# Mutating a minibinder against a DUF501 protein

The target is a DUF501 domain-containing protein from Actinomycetota.

Target sequence: MPRSCARRDDLGWSSPASASSSSRESKRGTVLGIRSGGMEDEAVVARQLGRPPRAFRRVAVRCPYGRPAVSEQWPRDEAGAPFPTTFYITCPQLVAAISRLEAAGGVERWTQAVRDDPVLVESLERANEEQRRLRPELPGGIGGSTRSGSLKCLHAHAAFALARPGYELGERILAELDALWPDSRCCTA

Starting binder: MSEELSAFDKIMIKQMGIMSRETAVQWIVGRLYWNGEVPPEELEEAAEEYYDRLLRRYRELKAEAEQ

Co-folded model of the target and the binder:
Amino acid sequence: MPRSCARRDDLGWSSPASASSSSRESKRGTVLGIRSGGMEDEAVVARQLGRPPRAFRRVAVRCPYGRPAVSEQWPRDEAGAPFPTTFYITCPQLVAAISRLEAAGGVERWTQAVRDDPVLVESLERANEEQRRLRPELPGGIGGSTRSGSLKCLHAHAAFALARPGYELGERILAELDALWPDSRCCTA
Amino acid sequence: MSEELSAFDKIMIKQMGIMSRETAVQWIVGRLYWNGEVPPEELEEAAEEYYDRLLRRYRELKAEAEQ
Repeated sequence: MPRSCARRDDLGWSSPASASSSSRESKRGTVLGIRSGGMEDEAVVARQLGRPPRAFRRVAVRCPYGRPAVSEQWPRDEAGAPFPTTFYITCPQLVAAISRLEAAGGVERWTQAVRDDPVLVESLERANEEQRRLRPELPGGIGGSTRSGSLKCLHAHAAFALARPGYELGERILAELDALWPDSRCCTA
Repeated sequence: MSEELSAFDKIMIKQMGIMSRETAVQWIVGRLYWNGEVPPEELEEAAEEYYDRLLRRYRELKAEAEQ
């Protein structure tokens, strides 16, 4: 089997902690003696967001400095309520950079770009199908889109492209940024 | 042909100065897998070749910017 996204450290993915349900994120203030990447990662993500992450499952993407950048969410939160966002940007610099695109009219501009470009339409439809495959129990597309080519935000599409390289719309959004990451260590989160 | 950089290429090049080869190759493997253009047993070799092309392009762009 090829070593695609499953790097050698992913062998630790099946570590002892993955078999124990009591260590599963631990979303309840599990004792500090439990050492899994999920517990430390969740705490860092909470600092990045300024709040406990809802439905946090794991870090899907790390920045080049090793900090969380995109989290993956469970389809339902701890109360069983639906959580439709599969991939969520947690890096504050990246959130701010994309928010600046949105403030400059980026949602309307990219909505029009999708309408004008069959490549973007096809890529969005394919990504929405992957979103539904990941969350078969929940309806809807990336970012809560109700139809192909209608965007509600840019953050969800950028997050999806980081977690699933090859998503053209999200990649084009990211390519507009001057930089994805700072030249040196990002925030201390 | 005059090779325009894809959006993916641009994203990779923006990170090339701070991203390890190993990490970058894993991103490229994921992209090739997602697109389905490469048989699974060839993914790693194809991704290494892709990375070498991007690295060459990055070095060219960096050299041009320094002049």

All structures and binding effects described here come from computer prediction, not laboratory measurement.

## Step 1

The starting binder is the first template. If we give it methionine in place of Lys10, valine in place of Ile18 and glycine in place of Arg31, should we expect improvement?

Prediction: No, expect a steep decline, so the template stays.

Gly31 loses arginine's salt bridge to target Glu171 and most of its packing on Pro165 and Gly166. In the binder's loop, the shorter Val18 keeps target Pro64 and Tyr65 but misses Trp181, while Met10 only grazes target Ala175. Any of these losses could contribute.

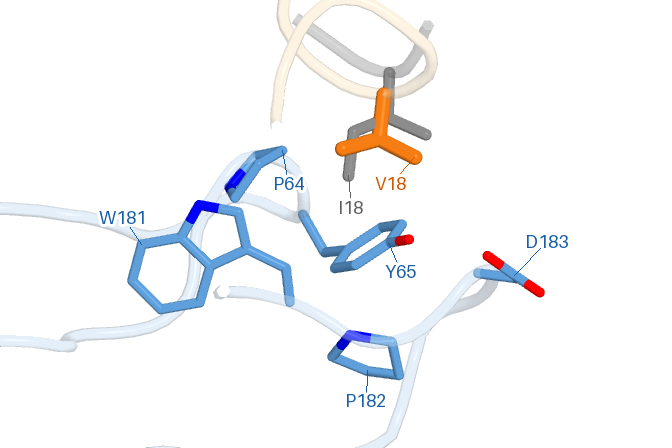
Valine in place of Ile18 near target Pro64, Tyr65 and Trp181, with the old side chain gray, the new orange and target residues blue. Throughout, dashed lines are the polar contacts of just the one model drawn; a bond that most other predictions lack is treated as absent in the text.

## Step 2

Do histidine in place of Phe8, asparagine in place of Lys10 and phenylalanine in place of Ile18 strengthen or weaken the complex?

Prediction: They weaken it greatly and are dropped.

No reliable binding arrangement emerges. The more polar histidine may poorly replace Phe8 against target Pro165 and Glu171, and a rigid ring may not fit Ile18's site.

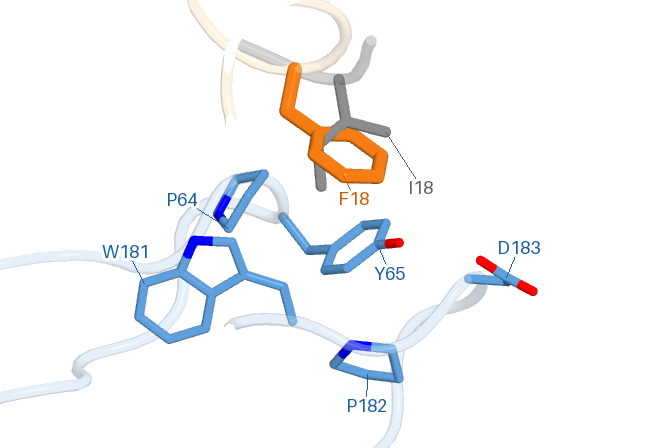
Phenylalanine in place of Ile18 beside target Pro64, Tyr65 and Trp181.

## Step 3

Is there any binding benefit from valine in place of Ile11, isoleucine in place of Gln15 and glutamate in place of Thr23?

Prediction: Yes, a benefit. This becomes the template.

In the first helix, Val11 gives up target Glu171 but keeps the nonpolar Leu174, Ala175 and Leu180. Ile15 trades a hydrogen bond to target Trp181 for packing on both Leu180 and Trp181, while Glu23 merely brushes the target. Binder Lys14 also gains a hydrogen bond to target Ala175's backbone. The first helix may sit better against this greasy patch.

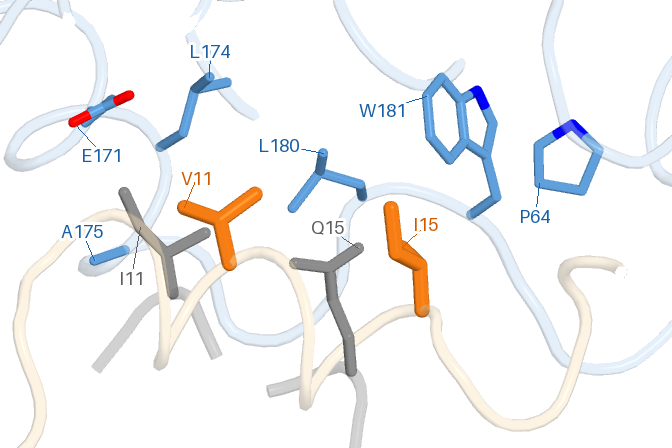
Valine in place of Ile11 and isoleucine in place of Gln15, with target Leu174, Ala175, Leu180 and Trp181.

## Step 4

Isoleucine in place of Phe8, leucine in place of Tyr33 and aspartate in place of Glu44: keep or toss?

Prediction: Toss; binding worsens sharply.

The binder docks differently, and Ile8 hardly reaches target Glu171, where phenylalanine packed. Binder positions 33 and 44 make no lasting contact before or after, so the lost ring is the likeliest cause, though not an isolated one.

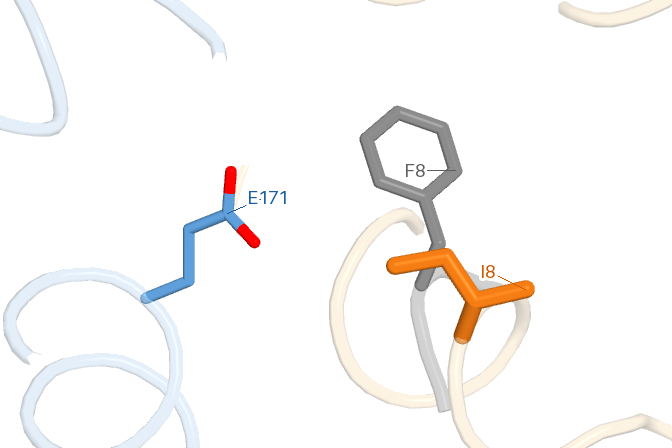
Isoleucine in place of Phe8 near target Glu171, with the old binder overlaid on the new pose.

## Step 5

With valine in place of Lys14 and tryptophan in place of Arg31, would binding suffer?

Prediction: Yes, severely, and the template stands.

The model cannot place this variant with confidence. Lys14 hydrogen-bonds to the target backbone at Ala175 and Leu177, which valine's side chain cannot do. Tryptophan also puts uncharged bulk where Arg31 paired with target Glu171.

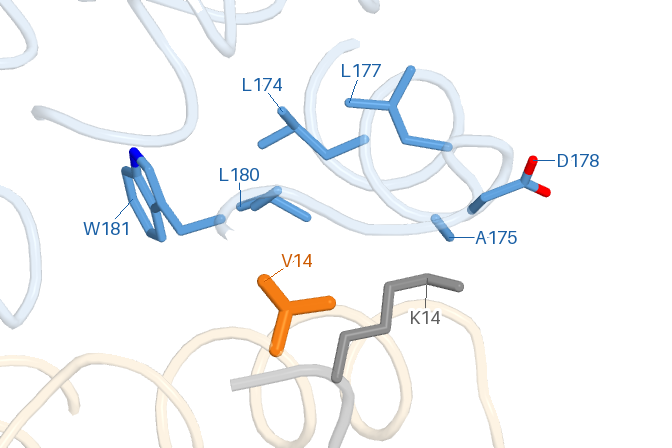
Valine in place of Lys14, overlaid on the template's pose near target Ala175 and Leu177.

## Step 6

Are methionine in place of Val11, lysine in place of Ile18 and aspartate in place of Glu23 bad news for binding?

Prediction: Yes, binding suffers badly. None is kept.

No dependable complex is found. Lysine brings a charge to Ile18's largely nonpolar site on target Pro64, Tyr65 and Trp181, apparently uncompensated by nearby Asp183. Methionine may be too long for Val11's patch.

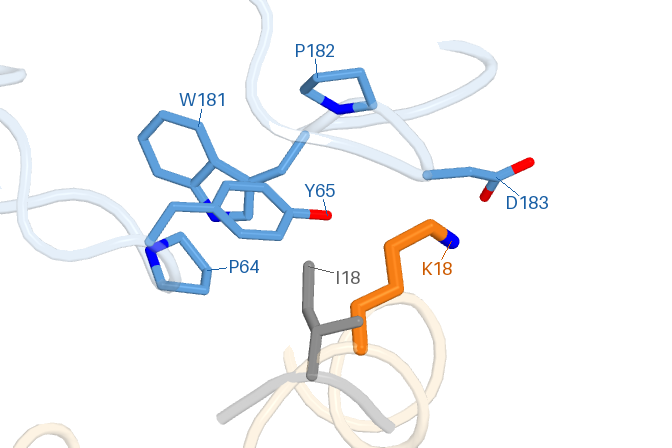
Lysine in place of Ile18 among target Pro64, Tyr65, Trp181 and Asp183.

## Step 7

If we introduce tryptophan in place of Ile18 and proline in place of Glu23, should the binder improve?

Prediction: No, expect a large decline. The template remains.

The binder's placement becomes uncertain. Tryptophan may overfill the space beside target Pro64 and Tyr65, while proline, lacking a backbone NH, could disturb the binder's second helix.

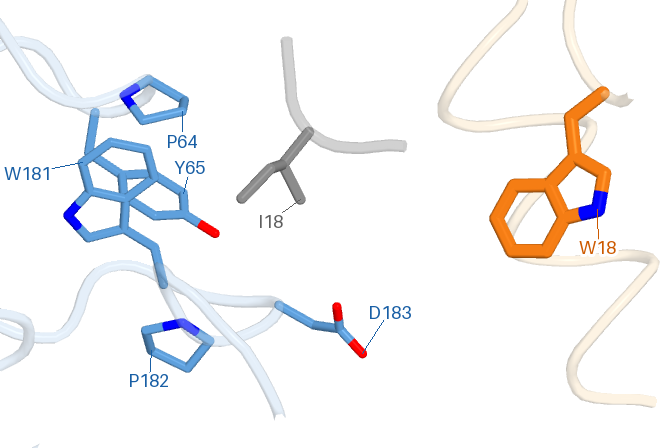
Tryptophan in place of Ile18, overlaid on the template's pose near target Pro64, Tyr65 and Trp181.

## Step 8

Do tyrosine in place of Arg31 and asparagine in place of Trp34 strengthen or weaken the complex?

Prediction: They weaken it substantially and are discarded.

Trp34, in the second helix, spreads across target Arg126, Ala127, Glu130 and the loop from Arg164 to Gly166. The small Asn34 offers only a hydrogen bond to that loop's backbone at Pro165. Tyr31 still packs on the loop but forms no salt bridge. The binder shifts, and its Ala7 and Phe8 lose target Glu171, suggesting a lost anchor.

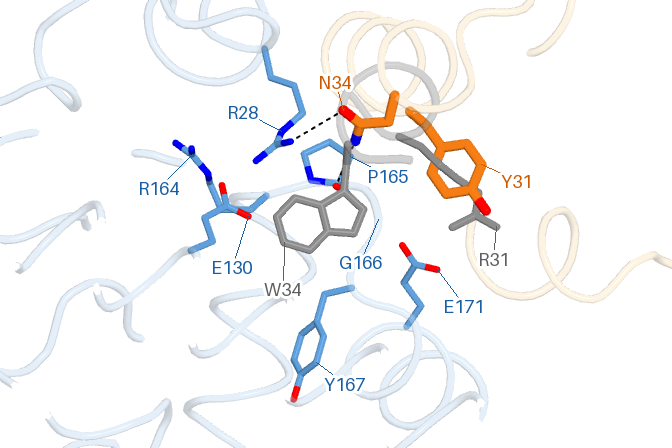
Asparagine in place of Trp34 and tyrosine in place of Arg31, with target Glu130, Pro165, Gly166 and Glu171.

## Step 9

Does binding gain anything from arginine in place of Tyr33 and aspartate in place of Asn35?

Prediction: Yes, it gains. Both join the template.

Binder position 33 has no steady contact either way. Asn35 skims target Arg126 and Gly166, and Asp35 skims only Arg126. Attraction between opposite charges is plausible, but the contacts do not explain the gain.

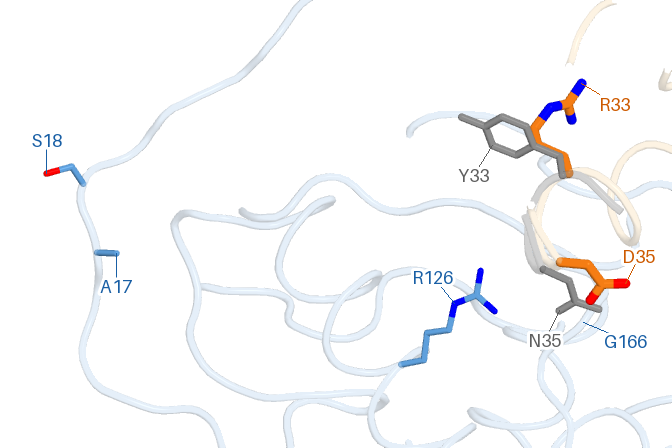
Arginine in place of Tyr33 and aspartate in place of Asn35, with target Arg126 and Gly166.

## Step 10

Arginine in place of Ala7, proline in place of Ile18 and arginine in place of Met19: keep or toss?

Prediction: Toss; binding falls steeply.

The binder shifts. Arg7 rests on target Ala175, leaving alanine's site on Glu171 and Arg172, and binder Phe8 and Lys10 lose their packing. Pro18 loses target Tyr65 and Asp183 while picking up Arg62 and Cys63. New hydrogen bonds, including one from Arg19 to target Leu162's backbone, apparently cannot compensate.

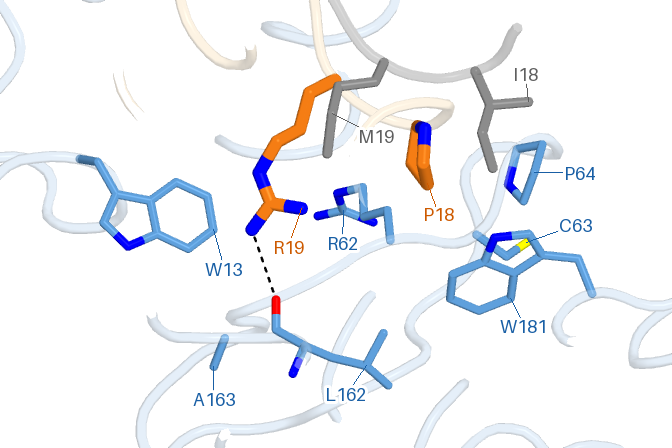
Proline in place of Ile18 and arginine in place of Met19 near target Pro64, Leu162 and Trp181, with the old binder overlaid on the new pose.

## Step 11

Would binding suffer with glutamate in place of Ala7 and tyrosine in place of Ile18?

Prediction: Yes, heavily, so neither is retained.

No trustworthy pose results. Ala7 lies against target Glu171 and Arg172, where a longer, charged side chain may not fit. Tyrosine, like the earlier aromatics, may crowd Ile18's site.

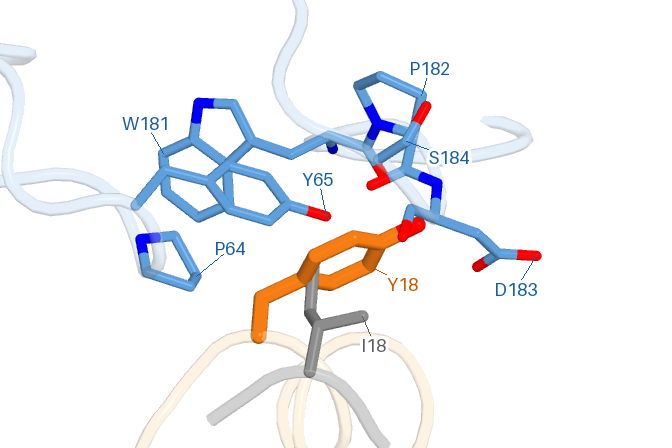
Tyrosine in place of Ile18, overlaid on the template's pose near target Pro64, Tyr65 and Trp181.

## Step 12

Do phenylalanine in place of Lys10, threonine in place of Ile15 and lysine in place of Glu23 spell trouble for binding?

Prediction: Yes, serious trouble. The template is unchanged.

The model settles on no convincing complex. Threonine offers target Leu180 and Trp181 less surface than isoleucine or glutamine, and phenylalanine may not mimic Lys10's flexible chain against target Ala175. Binder position 23 also reverses charge, so the cause is unresolved.

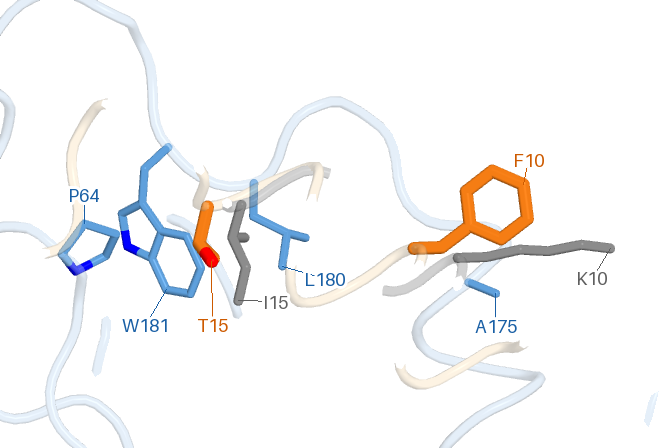
Threonine in place of Ile15 and phenylalanine in place of Lys10, with target Ala175, Leu180 and Trp181.

## Step 13

Should we expect a better binder with phenylalanine in place of Lys14 and valine in place of Trp27?

Prediction: No, expect a far poorer one, which is set aside.

Docking is unreliable. Phenylalanine cannot supply Lys14's hydrogen bonds to the target backbone, and valine is probably too short to cover target Leu162 as Trp27 does.

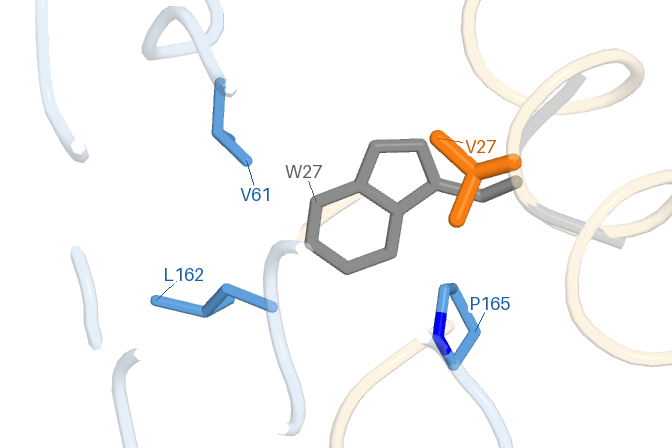
Valine in place of Trp27, overlaid on the template's pose near target Val61, Leu162 and Pro165.

## Step 14

Do glutamine in place of Ile15, threonine in place of Glu23 and glutamate in place of Ala63 strengthen or weaken the complex?

Prediction: They do neither, and the template keeps its place.

Gln15 regains its hydrogen bond to target Trp181 and loses packing on Leu180, perhaps an even exchange. Binder Thr23 and Glu63 make no steady contact. Since two of step 3's mutations are undone without evident cost, Val11 may have mattered most there.

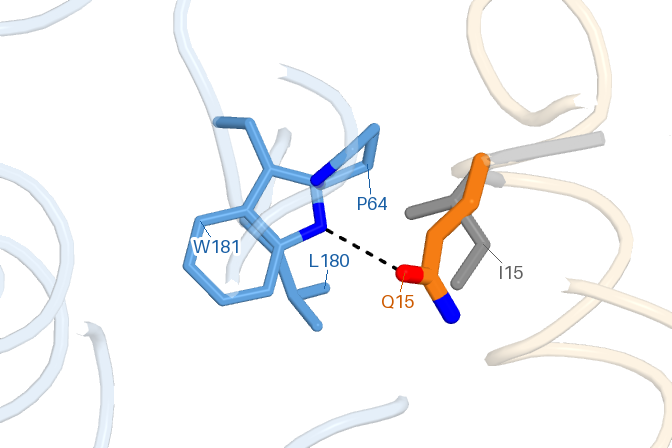
Glutamine in place of Ile15 beside target Leu180 and Trp181.

## Step 15

Is there any binding benefit from arginine in place of Trp27 and lysine in place of Arg31?

Prediction: Yes, binding benefits. This is the new template.

Arg27 still packs on target Leu162 and adds a hydrogen bond to its backbone, a plausible source of the gain. Lys31 keeps only target Pro165, so the salt bridge to Glu171 appears dispensable here. Binder Trp34 exchanges target Pro165 for Tyr167, and Ile18 loses target Trp181.

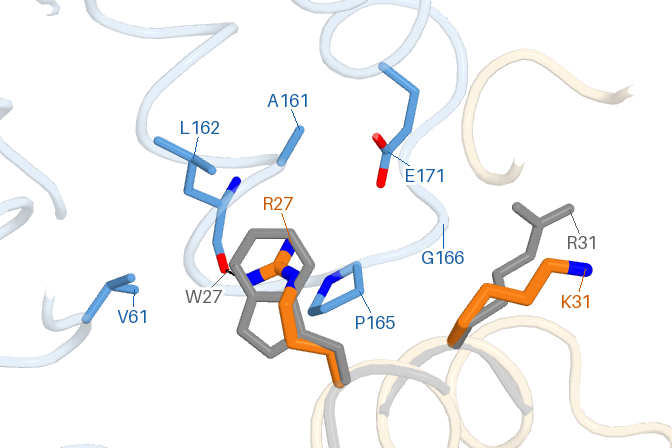
Arginine in place of Trp27 and lysine in place of Arg31, with target Leu162, Pro165 and Glu171.

## Step 16

Arginine in place of Lys14 and histidine in place of Arg27: keep or toss?

Prediction: Toss; binding deteriorates greatly.

No credible pose is obtained. Arginine preserves Lys14's charge, but its broad tip may not suit the target backbone at Ala175 and Leu177. Histidine, shorter than arginine and smaller than tryptophan, may engage target Leu162 poorly.

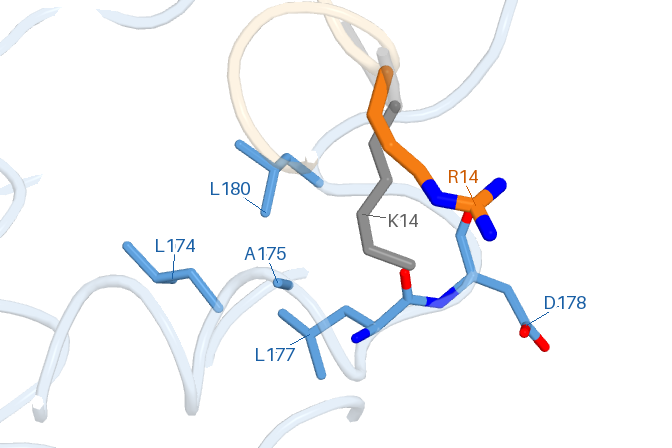
Arginine in place of Lys14 near target Ala175, Leu177 and Leu180.

## Step 17

With aspartate in place of Ala7 and lysine in place of Arg27, would binding suffer?

Prediction: Yes, drastically. Both are rejected.

The binder again lacks a well-defined position. Aspartate puts a negative charge beside target Glu171. Lysine keeps Arg27's charge but lacks the flat group that arginine and tryptophan can offer target Leu162. Either could be responsible.

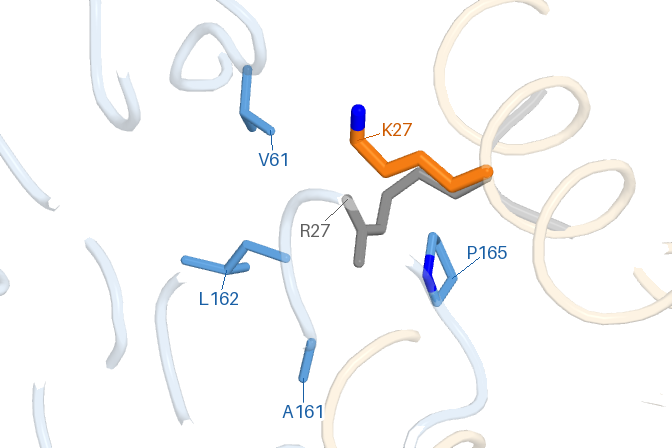
Lysine in place of Arg27, overlaid on the template's pose near target Ala161, Leu162 and Pro165.

## Step 18

Are asparagine in place of Gln26 and isoleucine in place of Arg33 bad news for binding?

Prediction: No, the news is neutral, and the template stays.

Neither binder position holds a steady contact before or after, although Ile18 regains target Trp181. Arg33 appears replaceable, hinting that step 9's gain came from Asp35 or from removing tyrosine.

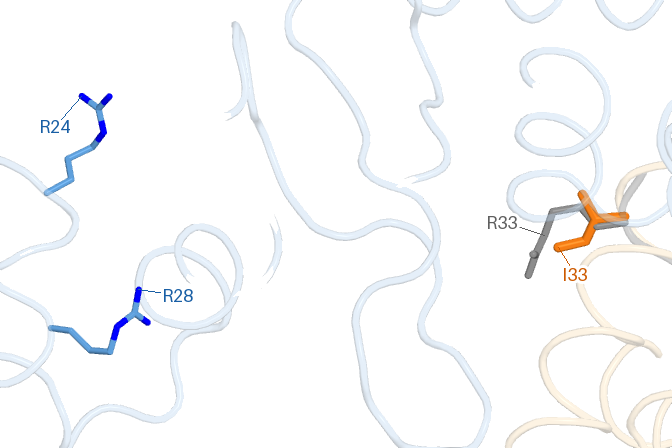
Isoleucine in place of Arg33, with target Arg24 and Arg28.

## The best design

The design from step 15 is the best overall, with a confidently modelled interface and far better predicted binding than the start. It carries Val11, Ile15, Glu23, Arg27, Lys31, Arg33 and Asp35.

Final binder: MSEELSAFDKVMIKIMGIMSREEAVQRIVGKLRWDGEVPPEELEEAAEEYYDRLLRRYRELKAEAEQ

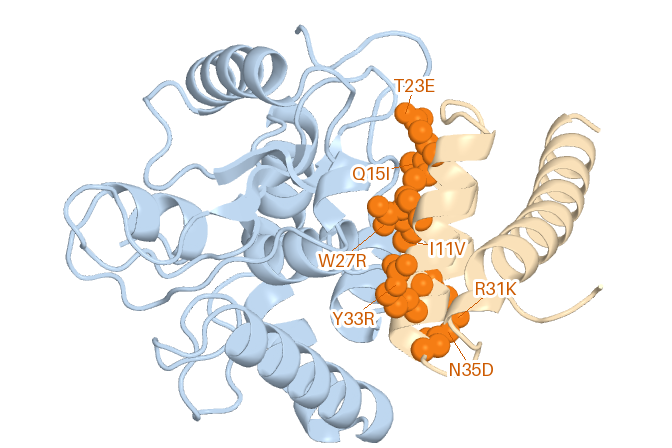
The final complex, with the target pale blue, the binder pale orange and side chains that differ from the start as orange spheres.

## What this target wants

Because mutations always came in groups, each preference is an inference.

In the binder's first helix, the predictions favor small Ala7 and aromatic Phe8 against target Glu171, Lys10 along target Ala175, and compact Val11 on target Leu174 and Ala175. Lys14 supplies hydrogen bonds to the target backbone, and isoleucine or glutamine at binder position 15 covers target Trp181. In the binder's loop, the branched, nonpolar Ile18 suits target Pro64 and Tyr65.

In the second helix, they favor Arg27 for packing and hydrogen bonding at target Leu162, a long basic residue at position 31 beside target Pro165, and Trp34's broad ring between target Arg126 and the loop around Gly166. Asp35 may help at the edge.

The predictions argue against charged residues at binder position 7, a small side chain at 27 or 34, and replacing Phe8, Lys10, Lys14 or Ile18. Preserving charge is no guarantee, since shape and reach appear to matter as well.